# Side-chain changes in a minibinder against an archease domain-containing protein

The target is an archease domain-containing protein from Thermoanaerobaculum.

Target sequence: MGAVRFRQLPHTADVRLAVYGQNEEELMRHLALGIGHLVLGRTPQGPPKSSHHFPLPQDDLAARLVRVGNEVVFWLFAKGQVTVDVRLEGQDAELHLRPLSPRSTPHFEIKAVTFHALRPQARGKGGLAAVLTLDL

Starting binder sequence: MTPKQRQRRAKFEQSMRTRIEYARESGLDPEIIRRIRERGLEEAANALERSVYAIILEAQQELFRAVREAKRRRAAAAQ

Modelled complex:
Amino acid sequence: MGAVRFRQLPHTADVRLAVYGQNEEELMRHLALGIGHLVLGRTPQGPPKSSHHFPLPQDDLAARLVRVGNEVVFWLFAKGQVTVDVRLEGQDAELHLRPLSPRSTPHFEIKAVTFHALRPQARGKGGLAAVLTLDL
Amino acid sequence: MTPKQRQRRAKFEQSMRTRIEYARESGLDPEIIRRIRERGLEEAANALERSVYAIILEAQQELFRAVREAKRRRAAAAQ
Repeated sequence: MGAVRFRQLPHTADVRLAVYGQNEEELMRHLALGIGHLVLGRTPQGPPKSSHHFPLPQDDLAARLVRVGNEVVFWLFAKGQVTVDVRLEGQDAELHLRPLSPRSTPHFEIKAVTFHALRPQARGKGGLAAVLTLDL
Repeated sequence: MTPKQRQRRAKFEQSMRTRIEYARESGLDPEIIRRIRERGLEEAANALERSVYAIILEAQQELFRAVREAKRRRAAAAQ
């Protein structure tokens, strides 16, 4: 092969979202709010209008985070429902949802929340942290 | 099928139910939906737990791509 005259610079179609919480439920709630904030430019808020109950995997926190994140993404982009809270019930989760306001238009689309480099960590004076990679 | 395989298939089905319904409501070709679902069910039956959730993620991405492609084709045909 001859001399290289140009090359495509690495670019990422990915976004990284760091989330923190004092427990698993708060971590999941902050993940959901963070996804909404990232996409809409403001943190979702307001009383819920509906809810959606779904099972979580029983293995590790990483798998549970990915499951919740992907449910949030699905309801936002496929069903037009913004997540304003997440509650945990045993090994299940419940999204608390509101319709996406006509004034709130997603700035971009998220295809998935991935397992890439996902290592949930305990933080010093309590709590949990995780960095999730979002595929665009 | 073994008890573990049945459990893994059940997890796939439960996690995919609303996504498949979205694809149907969006007018995606039922044959495309069937192929994606059957591939995922077969893979899930043989997978470890974490791998099942990776299979669900891949299937979700595939359904979203197919729905968006179908919507683009309908929009172009309307012009």

All structures and changes in binding described here are computational predictions, not experimental observations.

## Alanine 54 to tyrosine

Changing alanine 54 to tyrosine, in the binder's third helix, leaves predicted affinity about the same. Alanine only grazes the target's Phe115, whereas tyrosine packs against it, as does binder Leu57. However, the binder shifts, separating its Gln14 from target Pro55 and its Thr18 from target Phe74. Gains and losses may cancel, and the starting design remains the incumbent, the best design so far.

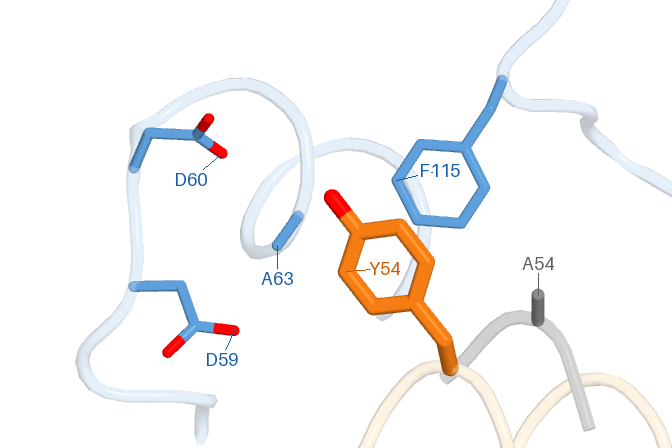
Alanine 54 to tyrosine near target Asp59, Asp60, Ala63 and Phe115, with the old side chain gray, the new one orange and target residues blue. In every panel, a dashed line is a polar contact in that particular model; the text follows the consensus of the predictions, so the two can differ.

## Tyrosine 53 to methionine

Predicted affinity decreases when the neighbouring tyrosine 53 becomes methionine. In the incumbent, the ring lies against target Pro57, Arg67 and Phe115; with methionine, the binder cannot be placed reliably. A flexible chain may be a poor substitute for a broad, rigid ring, and tyrosine stays.

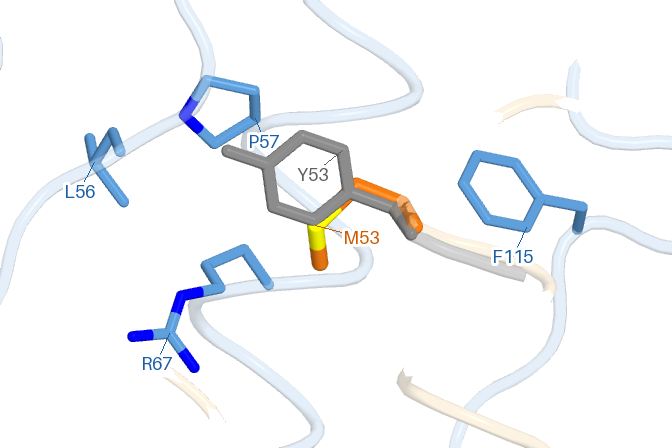
Tyrosine 53 to methionine, overlaid on the incumbent's pose, with target Leu56, Pro57, Arg67 and Phe115.

## Glutamine 14 to serine

With glutamine 14 changed to serine in the first helix, the modelled interface deteriorates. Glutamine rests on target Pro55, which serine is plausibly too short to reach, although the new pose is too uncertain to confirm this. The change is dropped.

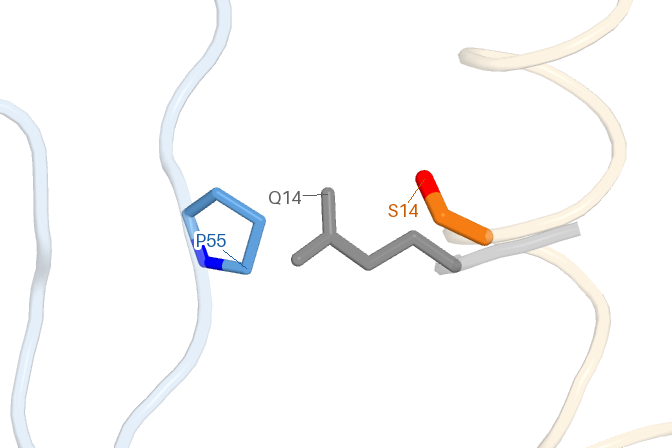
Glutamine 14 to serine beside target Pro55.

## Tyrosine 22 to leucine

Changing tyrosine 22 to leucine, further along the first helix, decreases predicted affinity. Tyrosine spans Phe74 and Ala78 on a target helix, while the leucine design has no dependable pose. Hydrophobic character alone appears insufficient here, and the incumbent stands.

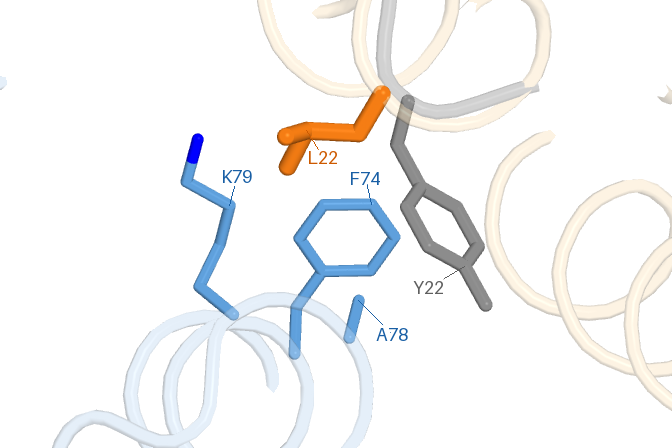
Tyrosine 22 to leucine with target Phe74, Ala78 and Lys79.

## Serine 15 to aspartate, threonine 18 to aspartate and leucine 57 to histidine

This design combines serine 15 to aspartate, threonine 18 to aspartate and leucine 57 to histidine, and its modelled interface deteriorates. In the incumbent, Ser15 brushes target Arg67, Thr18 lies against target Phe74, and Leu57 meets target Thr114. The new design docks uncertainly and is discarded. A carboxylate against a phenyl ring could be costly, but no single change can be blamed.

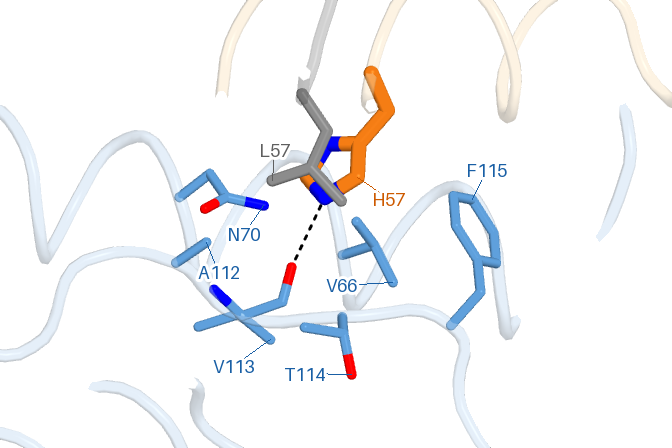
Leucine 57 to histidine among target Val66, Asn70, Ala112, Val113, Thr114 and Phe115.

## Leucine 57 to tryptophan

Predicted affinity decreases on changing leucine 57 to tryptophan in the third helix. Leucine fits against target Thr114, where a bulky indole may lack room, though no trustworthy pose emerges to show a clash. Leucine is kept.

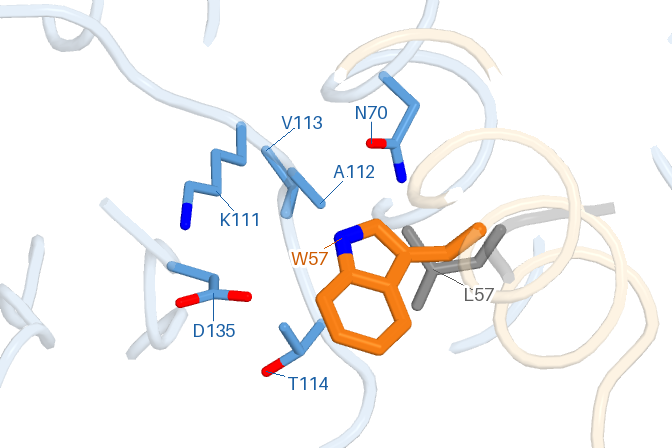
Leucine 57 to tryptophan, overlaid on the incumbent's pose, near target Asn70, Ala112, Thr114 and Asp135.

## Glutamine 7 to glutamate, arginine 19 to tyrosine and phenylalanine 64 to leucine

Together, glutamine 7 to glutamate, arginine 19 to tyrosine and phenylalanine 64 to leucine greatly increase predicted affinity. All three pass into the new incumbent.

In the first helix, the original Arg19 forms a salt bridge with target Glu71, hydrogen bonds to the backbone of target Asn70 and touches target Phe74, but sits near the like-charged target Arg67. Tyrosine hydrogen bonds to Glu71 and packs against both Glu71 and Phe74, presumably without that repulsion. In the third helix, Leu64 keeps phenylalanine's contact with Phe74. Position 7 has no lasting contact before or after.

The binder also shifts: its Thr18 gains target Trp75, and its Tyr53 gains target Pro55 and Leu56. Meanwhile its Gln61 leaves target Ala112, and its Arg68 loses a salt bridge to target Glu109. Relief of repulsion is an attractive explanation, but this design cannot separate the three changes.

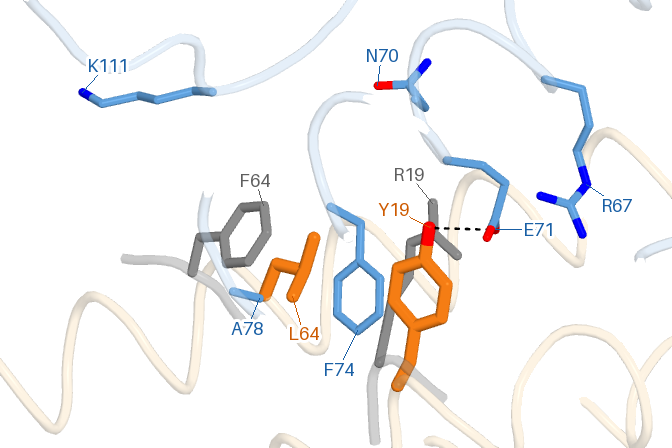
Arginine 19 to tyrosine and phenylalanine 64 to leucine, with target Arg67, Asn70, Glu71, Phe74, Ala78 and Lys111.

## Tyrosine 22 to methionine

The modelled interface deteriorates sharply when tyrosine 22 becomes methionine. Methionine still meets target Phe74 but loses Ala78. Taken with the leucine result, this suggests that the ring's breadth is needed to cover both residues, and Tyr22 remains.

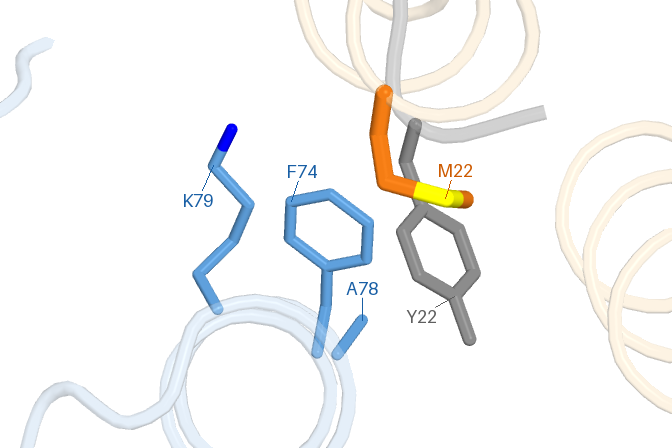
Tyrosine 22 to methionine with target Phe74, Ala78 and Lys79.

## Tyrosine 19 to glycine

Changing tyrosine 19 to glycine brings a large decrease in predicted affinity. No side chain remains to engage target Glu71 and Phe74, and the binder's placement becomes uncertain. Glycine may also loosen the first helix. The incumbent is unchanged.

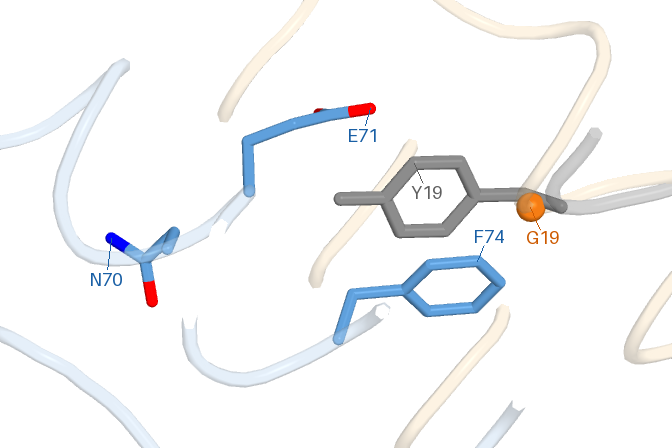
Tyrosine 19 to glycine facing target Asn70, Glu71 and Phe74.

## Arginine 68 to isoleucine

When arginine 68 in the third helix becomes isoleucine, predicted affinity decreases steeply. Arginine lies against target Lys111 despite their like charges, perhaps using its long aliphatic stem. Short, branched isoleucine may not reach as far; the design yields no reliable pose and is set aside.

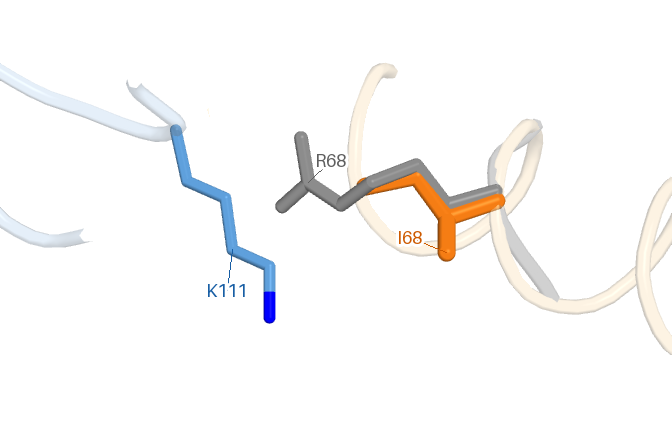
Arginine 68 to isoleucine, overlaid on the incumbent's pose, beside target Lys111.

## Lysine 11 to leucine, glutamine 14 to asparagine and arginine 68 to methionine

A design carrying lysine 11 to leucine, glutamine 14 to asparagine and arginine 68 to methionine shows a severe deterioration of the modelled interface. Lys11 has no persistent target contact, whereas Gln14 meets target Pro55 and Arg68 meets target Lys111. Shortening position 14 or removing the guanidinium at 68 could each matter, but the changes are confounded and the pose is unresolved. None is kept.

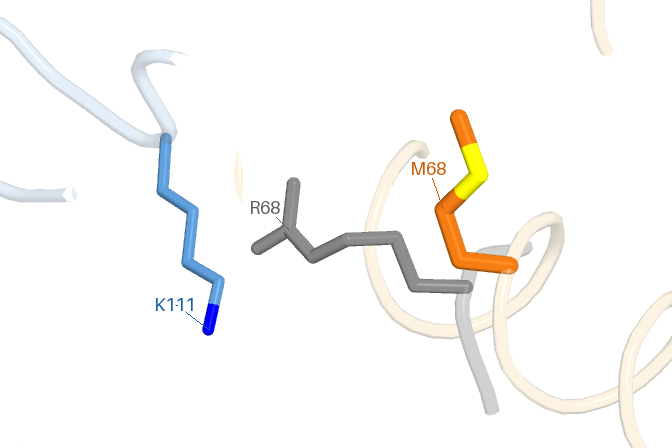
Arginine 68 to methionine beside target Lys111.

## Arginine 68 to aspartate

Changing arginine 68 to aspartate greatly decreases predicted affinity. An acid might be expected to pair with target Lys111. Instead the binder adopts a different pose, in which Asp68 lies against target Gln58 and hydrogen bonds to its backbone. Opposite charge alone apparently cannot hold the earlier arrangement, and arginine stays.

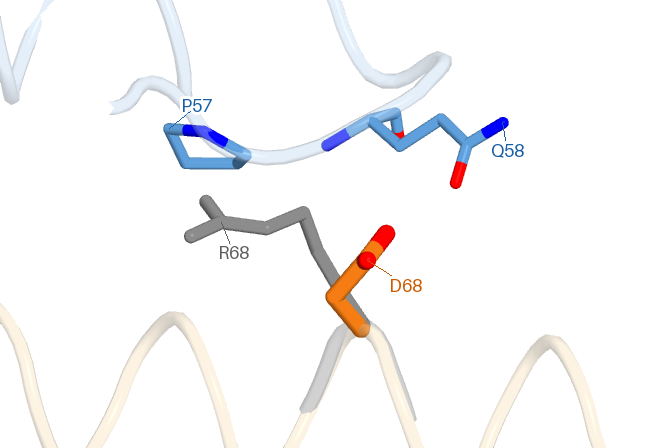
Arginine 68 to aspartate, with the old binder overlaid on the new pose, near target Pro57 and Gln58.

## Glutamine 14 to lysine

Predicted affinity increases when glutamine 14 becomes lysine, and this design becomes the incumbent. Both side chains rest on target Pro55, so the contacts do not explain the gain. A preference for a long side chain would fit this result and those of the designs containing serine or asparagine here.

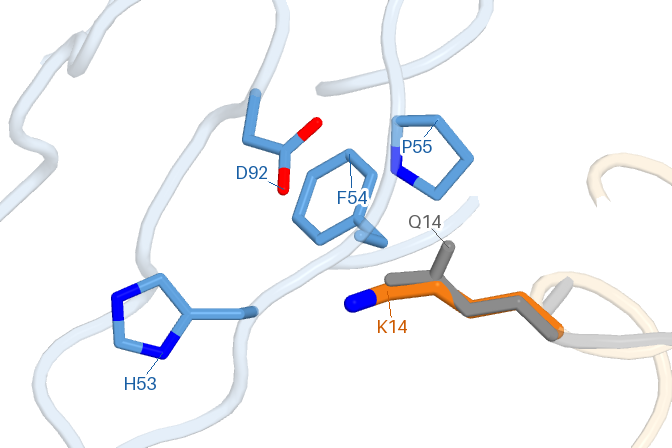
Glutamine 14 to lysine with target His53, Phe54, Pro55 and Asp92.

## Tyrosine 53 to phenylalanine

With tyrosine 53 changed to phenylalanine, the modelled interface improves. In the incumbent, tyrosine packs against target Leu56 and Pro57 and hydrogen bonds to the Leu56 backbone. Phenylalanine gives up that bond but covers target Pro55 as well. Given the methionine result, the ring seems to be what counts, while the hydroxyl may not repay the cost of leaving water. Phe53 is carried forward.

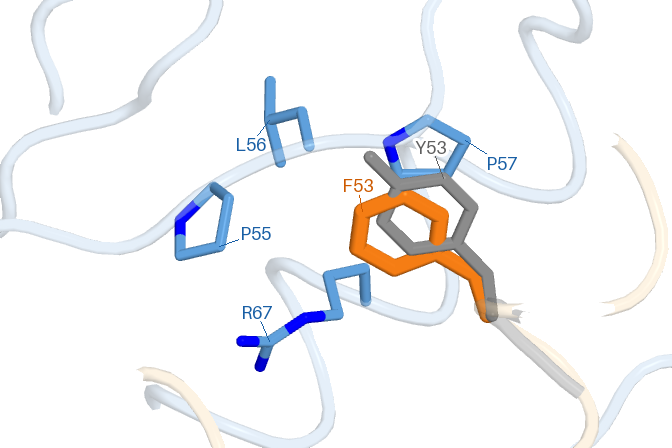
Tyrosine 53 to phenylalanine with target Pro55, Leu56, Pro57 and Arg67.

## Tyrosine 19 to alanine

Changing tyrosine 19 to alanine decreases predicted affinity sharply. A methyl group cannot reproduce tyrosine's contacts with target Glu71 and Phe74, and no convincing pose is found. Because alanine favors helices, the missing side chain explains both this and the glycine result better than flexibility does. Tyrosine is retained.

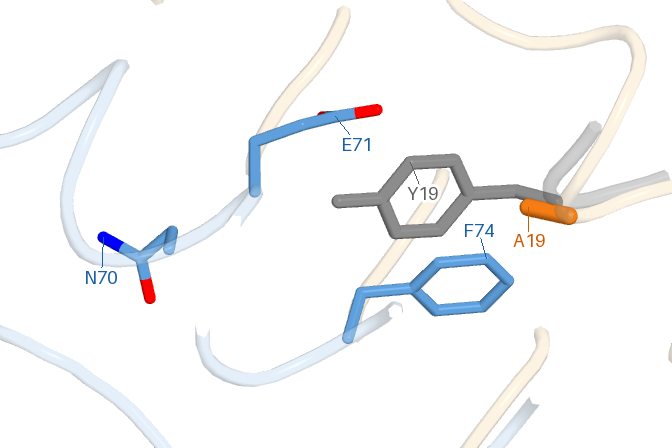
Tyrosine 19 to alanine facing target Asn70, Glu71 and Phe74.

## Tyrosine 19 to arginine

Returning tyrosine 19 to arginine makes the modelled interface deteriorate greatly. Although arginine pairs with target Glu71 in the starting design, here it leaves the binder without a dependable pose and is rejected. This reversal isolates the importance of Tyr19 in the incumbent, probably as a neutral ring that engages target Glu71 and Phe74 without repelling target Arg67.

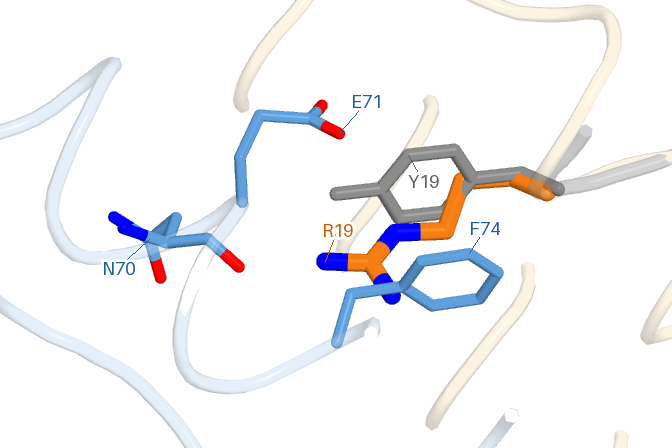
Tyrosine 19 to arginine, overlaid on the incumbent's pose, with target Asn70, Glu71 and Phe74.

## Arginine 68 to histidine

A large decrease in predicted affinity follows the change of arginine 68 to histidine. In the incumbent, arginine both lies against target Lys111 and hydrogen bonds to its backbone. Histidine may be too short to do both, though its design cannot be positioned with confidence. Arg68 is kept.

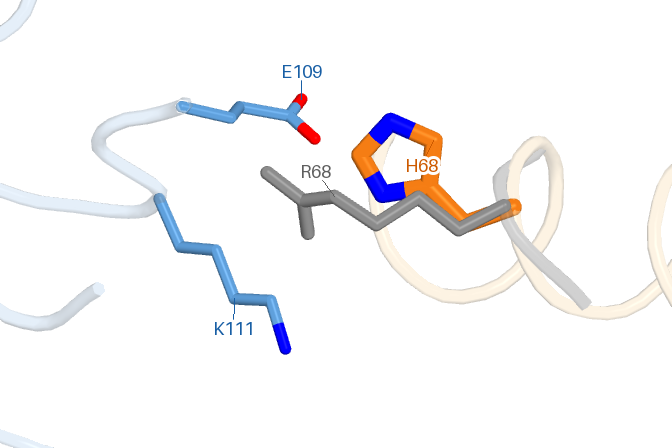
Arginine 68 to histidine near target Glu109 and Lys111.

## Glutamate 25 to aspartate

Changing glutamate 25 to aspartate in the first helix decreases predicted affinity. Glutamate forms a salt bridge with target Lys79, whereas aspartate holds no stable contact. The charge is the same, so the missing methylene probably puts the lysine out of reach. The incumbent stands.

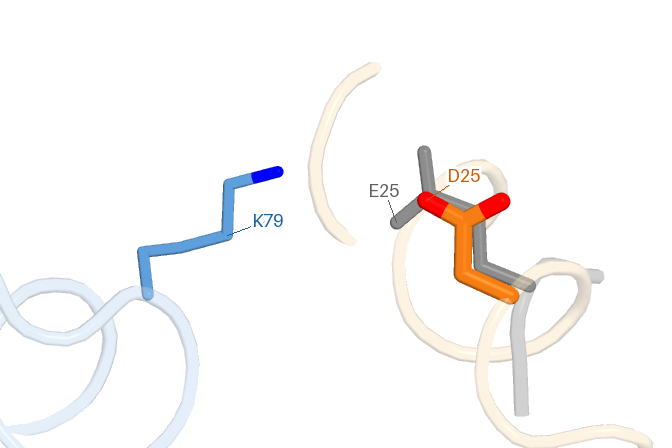
Glutamate 25 to aspartate beside target Lys79.

## The final design and what the target wants

The best design carries glutamine 7 to glutamate, glutamine 14 to lysine, arginine 19 to tyrosine, tyrosine 53 to phenylalanine and phenylalanine 64 to leucine. Its interface is confidently modelled, and its predicted affinity is far above that of the start.

Final binder sequence: MTPKQRERRAKFEKSMRTYIEYARESGLDPEIIRRIRERGLEEAANALERSVFAIILEAQQELLRAVREAKRRRAAAAQ

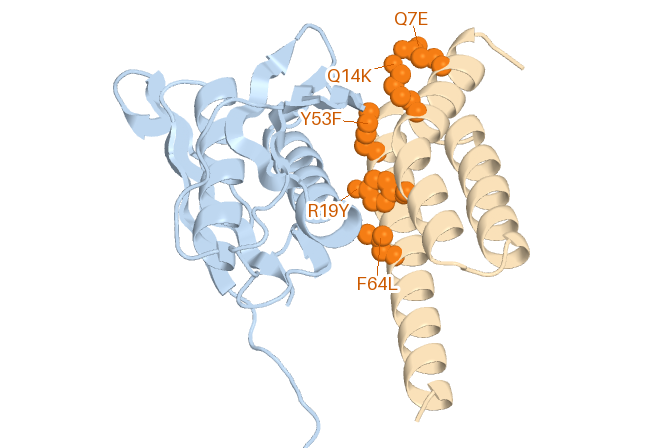
The final complex, with the target pale blue, the binder pale orange and side chains that differ from the start as orange spheres.

The predictions favor a binder that surrounds target Phe74, here with Thr18, Tyr19, Tyr22 and Leu64. Tyrosine is preferred at 19, where it also hydrogen bonds to target Glu71, and at 22, where it reaches target Ala78. The separate contributions of Thr18 and Leu64 are untested. A second patch, target Pro55 to Pro57, favors a nonpolar ring at binder position 53 and a long side chain, lysine, at 14.

Elsewhere, the predictions favor reach: glutamate at 25 for target Lys79, and arginine at 68 for target Lys111. Binder Leu57 rests on target Phe115, while binder Ser15 and Gln61 hydrogen bond to target Arg67 and Asn70, respectively.

The predictions disfavor small or positively charged residues at 19, nonaromatic replacements at 22 and 53, tryptophan at 57, and shorter side chains at 14, 25 and 68, even when their charge looks complementary.